The target is a PilZ domain-containing protein from Acidobacteriota, and the sequence used here may cover just one of its domains. The binding site centres on a set of beta strands, where nonpolar side chains lie among polar ones, with charged residues, loops and helix nearby.

Target sequence: MGHEVAERRVNPRVSAVFDLQGIPDEGGVVARMQGADLSLGGLRCTSTADFPEMTQLAVRLLLPLAGEKQTEPVDVKAVVVRRHEIPSATSDDLRYELALFFTGLEGDAKDRISRFLES

The binder is a 90-residue minibinder that meets this surface with its third and fourth helices.

Starting sequence: NQRLERAFELLLNLLARAGNPRLVSFLEEFRKRVERILRKGPGSREELREAIAEAYRRFEREARFSDPEDQREAQRAFINVVVESFRAAQ

Modelled complex:
Amino acid sequence: MGHEVAERRVNPRVSAVFDLQGIPDEGGVVARMQGADLSLGGLRCTSTADFPEMTQLAVRLLLPLAGEKQTEPVDVKAVVVRRHEIPSATSDDLRYELALFFTGLEGDAKDRISRFLES
Amino acid sequence: NQRLERAFELLLNLLARAGNPRLVSFLEEFRKRVERILRKGPGSREELREAIAEAYRRFEREARFSDPEDQREAQRAFINVVVESFRAAQ
């Protein structure tokens, strides 16, 4: 089995469930969100609040990492690139699906997301 | 704003290599629109967001590259234009 290291440098997207919050940079409603997938480039989630496309958010991720009793939040900036209302939501308050791209992921935040993706 | 100018130059150069001149012309007009919005000063952030969202929808539909790595590079370049536009609006 050959090993194909270089062509694996895309940002793999991992299906995962995790909690997060989103706060618009302009202020306003703090949205509770549940992540559905994650990569180093961004995430997809459901949300209690809707935001127009290109809204900038400060996002706080709560990623469970093995061996940690307390989950330290990961703070990262993001922008909403897609949004829609879920017509048959099974949760009565997570009614919007959002796709977010990260706009500045580096340092400890990047390291912690990488650890989660590998777990 | 040299950061925003550089961000636009990188994006437009990438798209010129893709051979879609109508998209390039649209994004040149988008650059001019961003500059006009920014000259209005404070209170124009919602207008800026709307202009960017419109431009991104067209970019997402029409920016096509034969190499997926070029597609991802163009995506990152567009997001950098978004970041620098809002920075300039502060």

All the structures and binding effects described here are computed, and none has been measured. Each design makes its replacements in the incumbent, the best design so far, which at first is the starting sequence.

What does R49Q+V82L do to binding? The binder's Arg49, in helix 3, rests against target Pro52 and Met54 and hydrogen-bonds to the backbone of target Glu53. Binder Val82, in helix 4, also touches Met54.

The prediction is reduced binding, so the incumbent stays. The binder docks differently, with Gln49 only grazing target Asn11, Arg13, Gly41 and Phe101, and Leu82 lying against Phe101. Both positions have left Met54, which suggests the original fit is disturbed, though we cannot tell how much each replacement contributes.

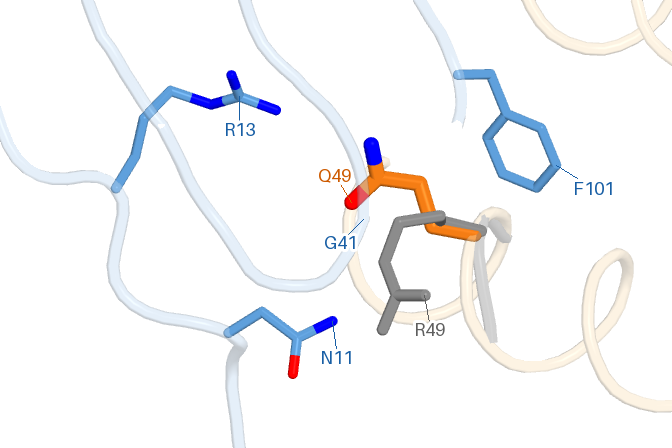
R49Q with the old binder overlaid on the new pose, showing the old side chain in gray, the new one in orange, and target Asn11, Arg13, Gly41 and Phe101 in blue. Each close-up shows one of several predicted models, with close polar atoms joined by dashes; the text goes by what most predictions agree on, which may be fewer bonds.

How should F86Y rank against the incumbent? Phe86, in the binder's helix 4, leans on target Gln56, and tyrosine adds a hydroxyl to its ring.

It ranks about level in predicted binding and is not carried forward. Tyr86 keeps the contact with Gln56 and adds a hydrogen bond to the backbone of target Met54. The ring probably does the useful work, while the new bond may only repay the cost of taking polar groups away from water.

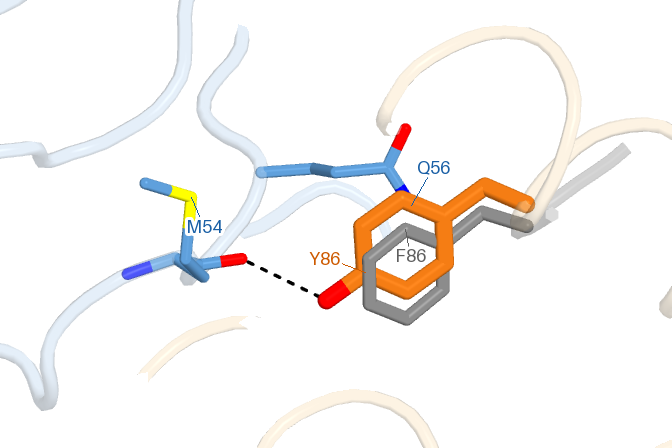
F86Y with target Met54 and Gln56.

If the binder carried V82E, would its binding get stronger? This puts glutamate in place of the helix 4 valine that sits against target Met54.

No, it is predicted to weaken sharply. The variant has no reliable docked structure, so its contacts are unknown. A likely explanation is that a carboxylate pressed against methionine must shed water without gaining a charged partner, whereas valine suits such a nonpolar neighbour.

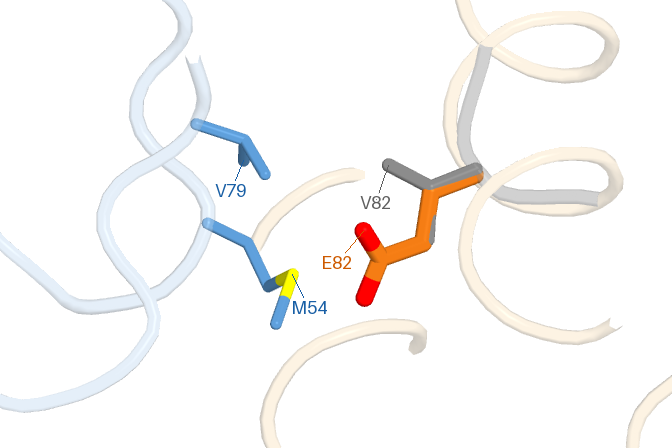
V82E overlaid on the earlier design's pose, with target Met54 and Val79.

Does F86V weaken or strengthen the association? Here the binder's ring beside target Gln56 gives way to a short, branched side chain.

It greatly weakens the modelled association, and the binder cannot be placed with confidence. Since tyrosine is tolerated here, the position seems to need the reach and flat face of an aromatic ring. Valine is hydrophobic too, but probably too short to cover Gln56.

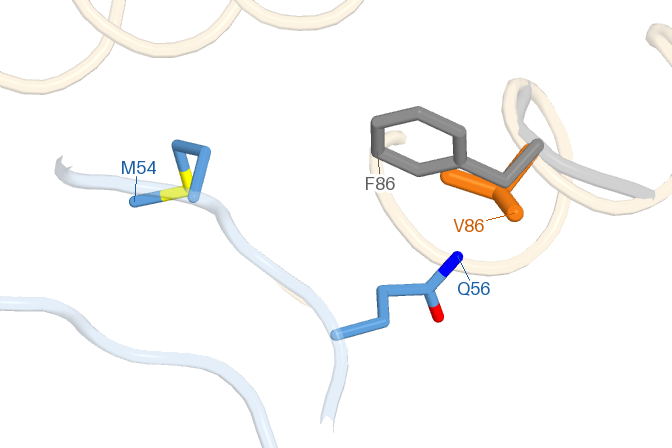
F86V overlaid on the earlier design's pose, with target Met54 and Gln56.

Does I79V retain, exceed or fall short of the incumbent's binding? Binder Ile79, in helix 4, presses against target Phe101, and valine is one carbon smaller.

Its predicted binding falls short. The new valine still meets Phe101 and also touches target Thr103, while binder Arg72 picks up a contact with target Asn11. These contacts do not explain the loss, although isoleucine may fill the space beside the aromatic ring more snugly.

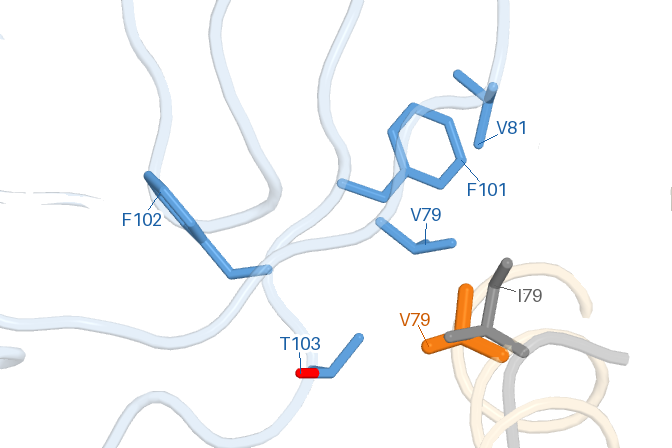
The binder's I79V with target Val79, Val81, Phe101, Phe102 and Thr103.

Does R49K gain or lose affinity? Lysine keeps the positive charge of binder Arg49, which lies along target Pro52 and Met54 and bonds to the Glu53 backbone.

It loses a great deal of predicted affinity, and no dependable binding arrangement emerges. Charge alone is apparently not enough. Arginine ends in a flat guanidinium group that can pack against a surface while donating hydrogen bonds, a combination that lysine's shorter chain and compact amine may not reproduce.

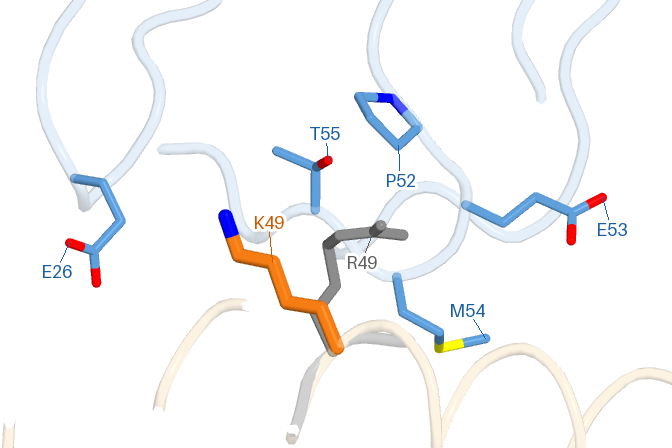
R49K overlaid on the earlier design's pose, with target Glu26, Pro52, Glu53, Met54 and Thr55.

What is the consequence of R45F for binding? Arg45, in the binder's helix 3, lies against Glu26 in a target loop and forms a salt bridge with it.

Computed binding is much reduced. The binder takes up another orientation, with Phe45 against target Arg82. Phenylalanine cannot pair with a carboxylate, so the replacement plausibly removes an electrostatic anchor that helps position the helix.

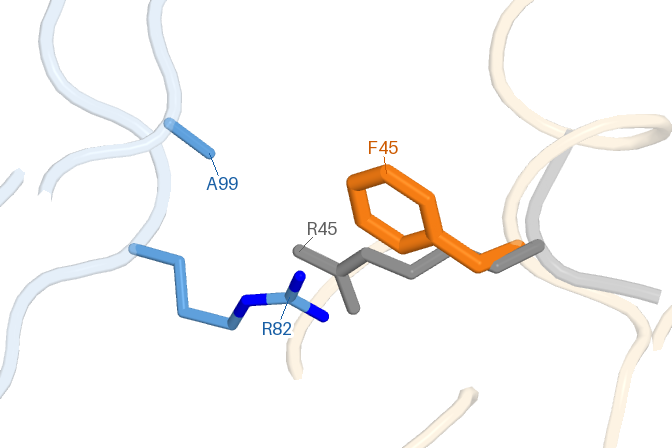
R45F with the old binder overlaid on the new pose, beside target Arg82 and Ala99.

Where should R49Y+E60Q rank relative to the incumbent? Both replacements are in the binder's helix 3, where Arg49 engages the target from Pro52 to Met54 and Glu60 forms a salt bridge with target Arg82.

It ranks below the incumbent in predicted binding. In the rearranged complex, Tyr49 sits against target Gly41 and Phe101, and Gln60 hydrogen-bonds to the backbone of target Thr103. Losing Arg49 is a reasonable suspect, given the lysine result, but the effects of these two replacements cannot be separated.

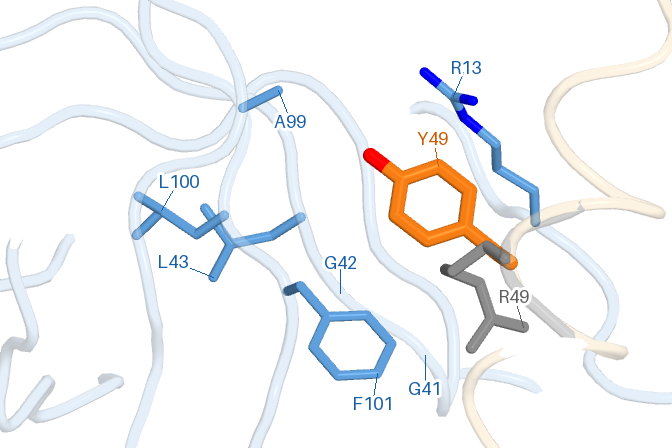
R49Y with the old binder overlaid on the new pose, among target residues including Arg13, Gly41 and Phe101.

Would binding get stronger with R57L? Binder Arg57, also in helix 3, rests on target Glu53 and pairs with its negative charge.

No, it is expected to weaken instead. The binder settles in a different position, where Leu57 has no lasting contact with the target. Leucine offers nothing to an acidic side chain, so the lost salt bridge is the likely cause.

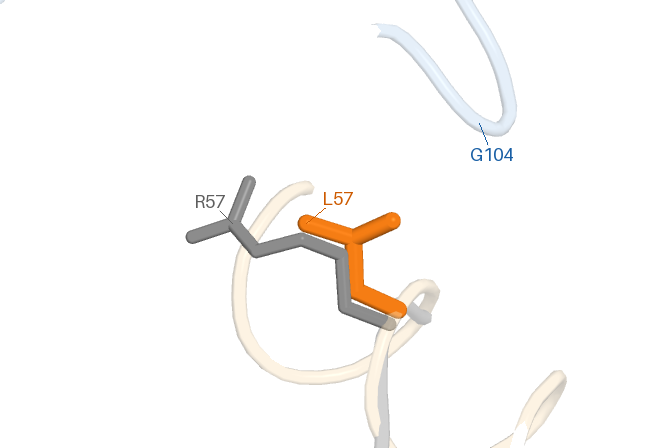
R57L with the old binder overlaid on the new pose, shown with target Gly104.

Is the association weakened or strengthened by R45L+E60L? Leucines replace binder Arg45 and Glu60, the salt-bridge partners of target Glu26 and Arg82 respectively.

The predicted association is far weaker, and the binder's placement is too uncertain to read contacts from. Neither leucine is tested alone, but the result agrees with R45F in suggesting that nonpolar side chains are poor substitutes opposite the site's charged residues. The starting sequence is still the incumbent.

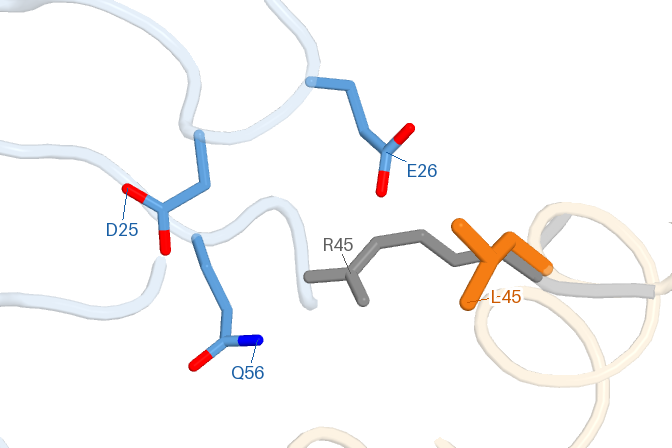
R45L overlaid on the earlier design's pose, with target Asp25, Glu26 and Gln56.

Does R45K+E60D match, exceed or fall short of the incumbent? The same two binder residues, facing target Glu26 and Arg82, now keep their charges on shorter side chains.

It exceeds the incumbent in computed binding, and both replacements are carried forward. Lys45 keeps the salt bridge to Glu26 without arginine's packing contact, and Asp60 only brushes Arg82. The contacts offer no clear reason for the gain, and neither replacement can take the credit alone. It does appear that a firm salt bridge to target Arg82 is dispensable in this design.

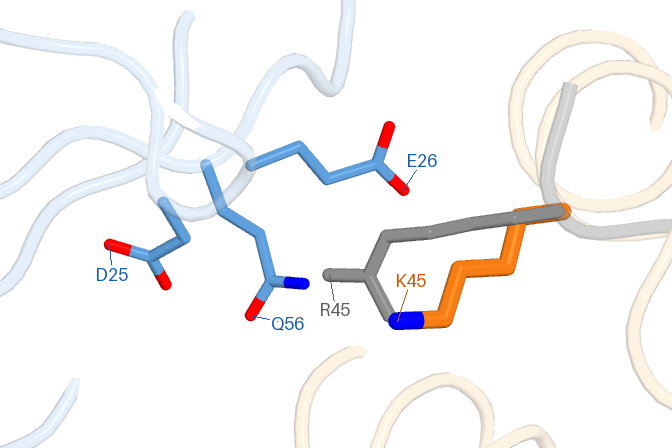
R45K with target Asp25, Glu26 and Gln56.

Is affinity gained or lost with R72Y? In the incumbent, Arg72 sits in the binder's helix 4 and makes no consistent contact with the target.

The design gains predicted affinity and becomes the incumbent. Tyr72 lies against Glu7 and Val10 in a target helix and hydrogen-bonds to Asn11 in the adjoining loop. Binder Arg76 also gains a hydrogen bond to the backbone of target Phe102. Tyrosine combines a broad ring with a polar tip, which probably suits this mixed surface and lets an idle position extend the interface.

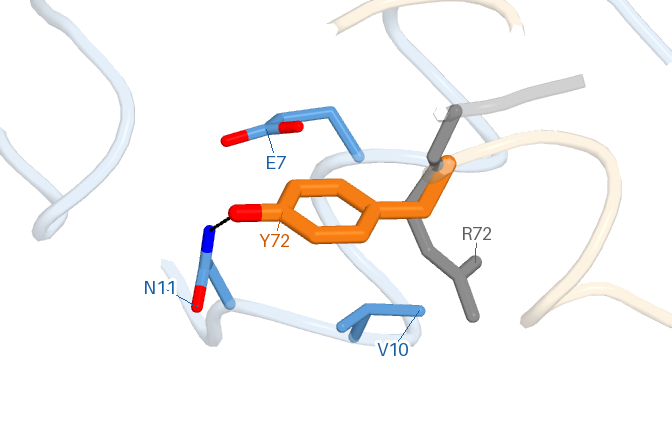
R72Y with target Glu7, Val10 and Asn11.

What effect does R64E have on binding? It reverses the charge of a binder loop residue that lightly brushes target Met1 and Gly2.

Predicted binding is essentially unaltered, and the incumbent keeps its place. Glu64 makes no persistent contact with the target. The arginine's glancing touch at the end of the target chain presumably contributes little.

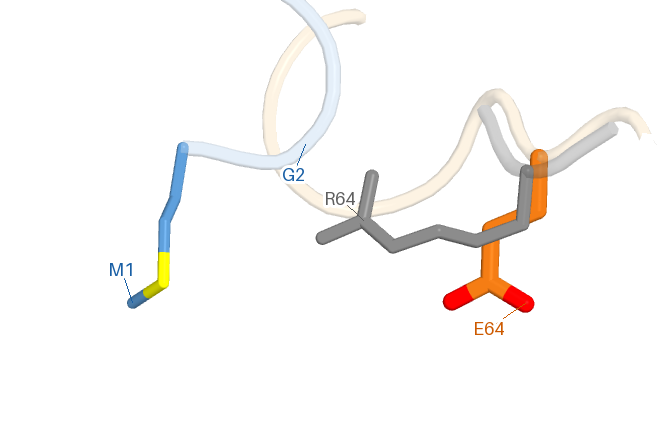
R64E with target Met1 and Gly2.

How does A63E rank beside the incumbent? Ala63, the neighbouring residue in that binder loop, just reaches target His3.

The two are roughly level in modelled binding, so alanine stays. Although glutamate is longer and could in principle pair with histidine, Glu63 finds no stable partner on the target. It may simply point into solvent.

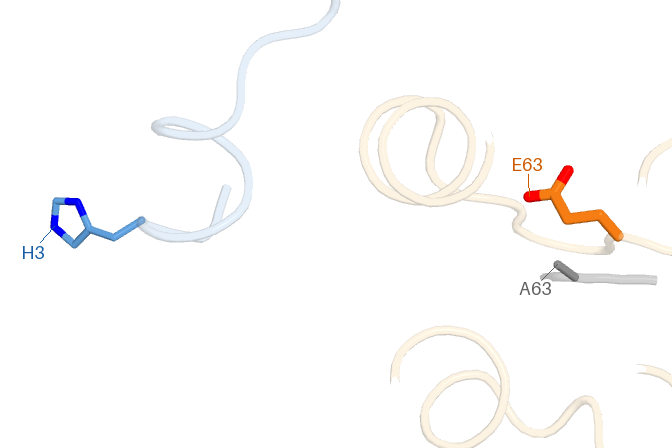
A63E with target His3.

If the binder carried E29Q+E69R, would it bind more strongly? Glu29, in its helix 2, has no regular contact with the target, and Glu69, in helix 4, only skims target Val10.

No, binding is predicted to stay about the same, and neither replacement is kept. Gln29 remains out of contact and Arg69 still only skims Val10. Binder Pro68 gains contacts with target Met1 and Ala6, to no evident benefit. Both replaced positions seem peripheral, though opposing effects could cancel.

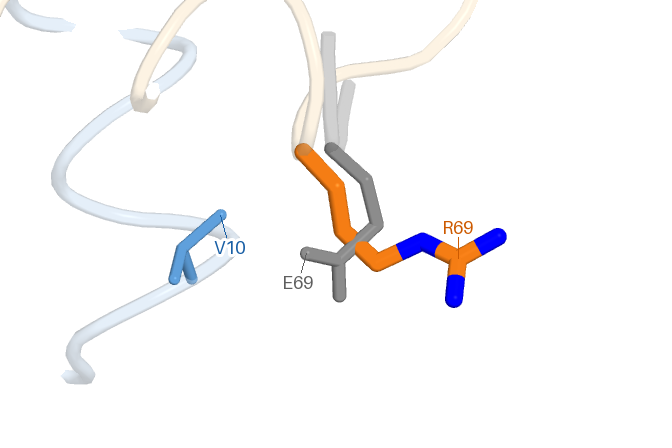
E69R with target Val10.

Does R49V strengthen or weaken the association? A small hydrophobic residue replaces binder Arg49, which still lies over target Pro52 and Met54 and bonds to the Glu53 backbone.

It weakens the predicted association severely and is discarded. Val49 still touches Met54, but the Pro52 contact and backbone hydrogen bond are gone. The binder shifts, and its Arg76 loses the bond to target Phe102. As with lysine, the likely problem is losing arginine's particular reach and bonding geometry, with consequences that here extend to the other helix.

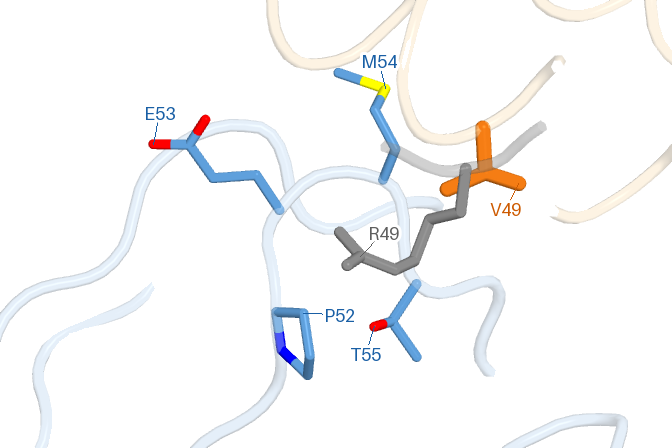
R49V with target Pro52, Glu53, Met54 and Thr55.

The best design overall is R45K+E60D+R72Y. Its predicted binding is far better than that of the start, and its interface is modelled with confidence.

Final sequence: NQRLERAFELLLNLLARAGNPRLVSFLEEFRKRVERILRKGPGSKEELREAIAEAYRRFDREARFSDPEDQYEAQRAFINVVVESFRAAQ

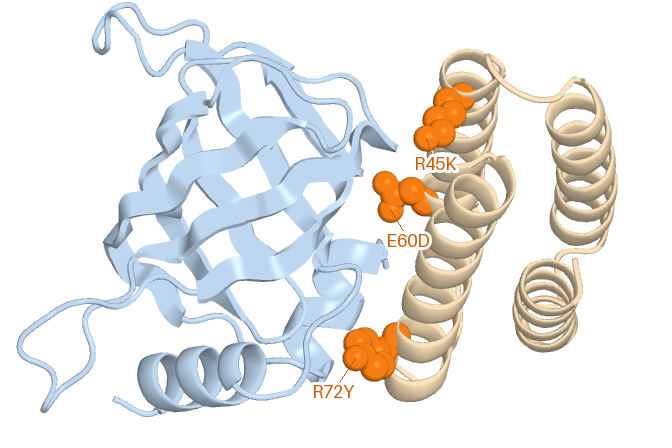
The whole final complex, with the target in pale blue, the binder in pale orange and the side chains that differ from the start as orange spheres.

For this target, the predictions favor a nonpolar centre built around target Met54 and Phe101. Binder Ile52, Ala53, Tyr56 and Val82 gather around the methionine, though the first three are never varied, and Gln75 and Ile79 meet the phenylalanine. Isoleucine does better than valine at binder position 79, and position 86 calls for an aromatic ring against target Gln56.

Around that centre, they favor specific polar partners: arginine at binder position 49 for the stretch from target Pro52 to Met54, a positive charge at 45 for target Glu26, and arginine at 57 for target Glu53. Lys45 does well in combination with Asp60. Tyrosine at 72 extends the interface to target Glu7, Val10 and Asn11, and comes with a backbone bond from binder Arg76 to target Phe102.

Changing the charge at binder positions 29, 63, 64 and 69 makes little predicted difference in the designs tried. The things to avoid, by these predictions, are an acid at 82, a small side chain at 86, hydrophobic residues at 45 or 57, and giving up Arg49, even for lysine.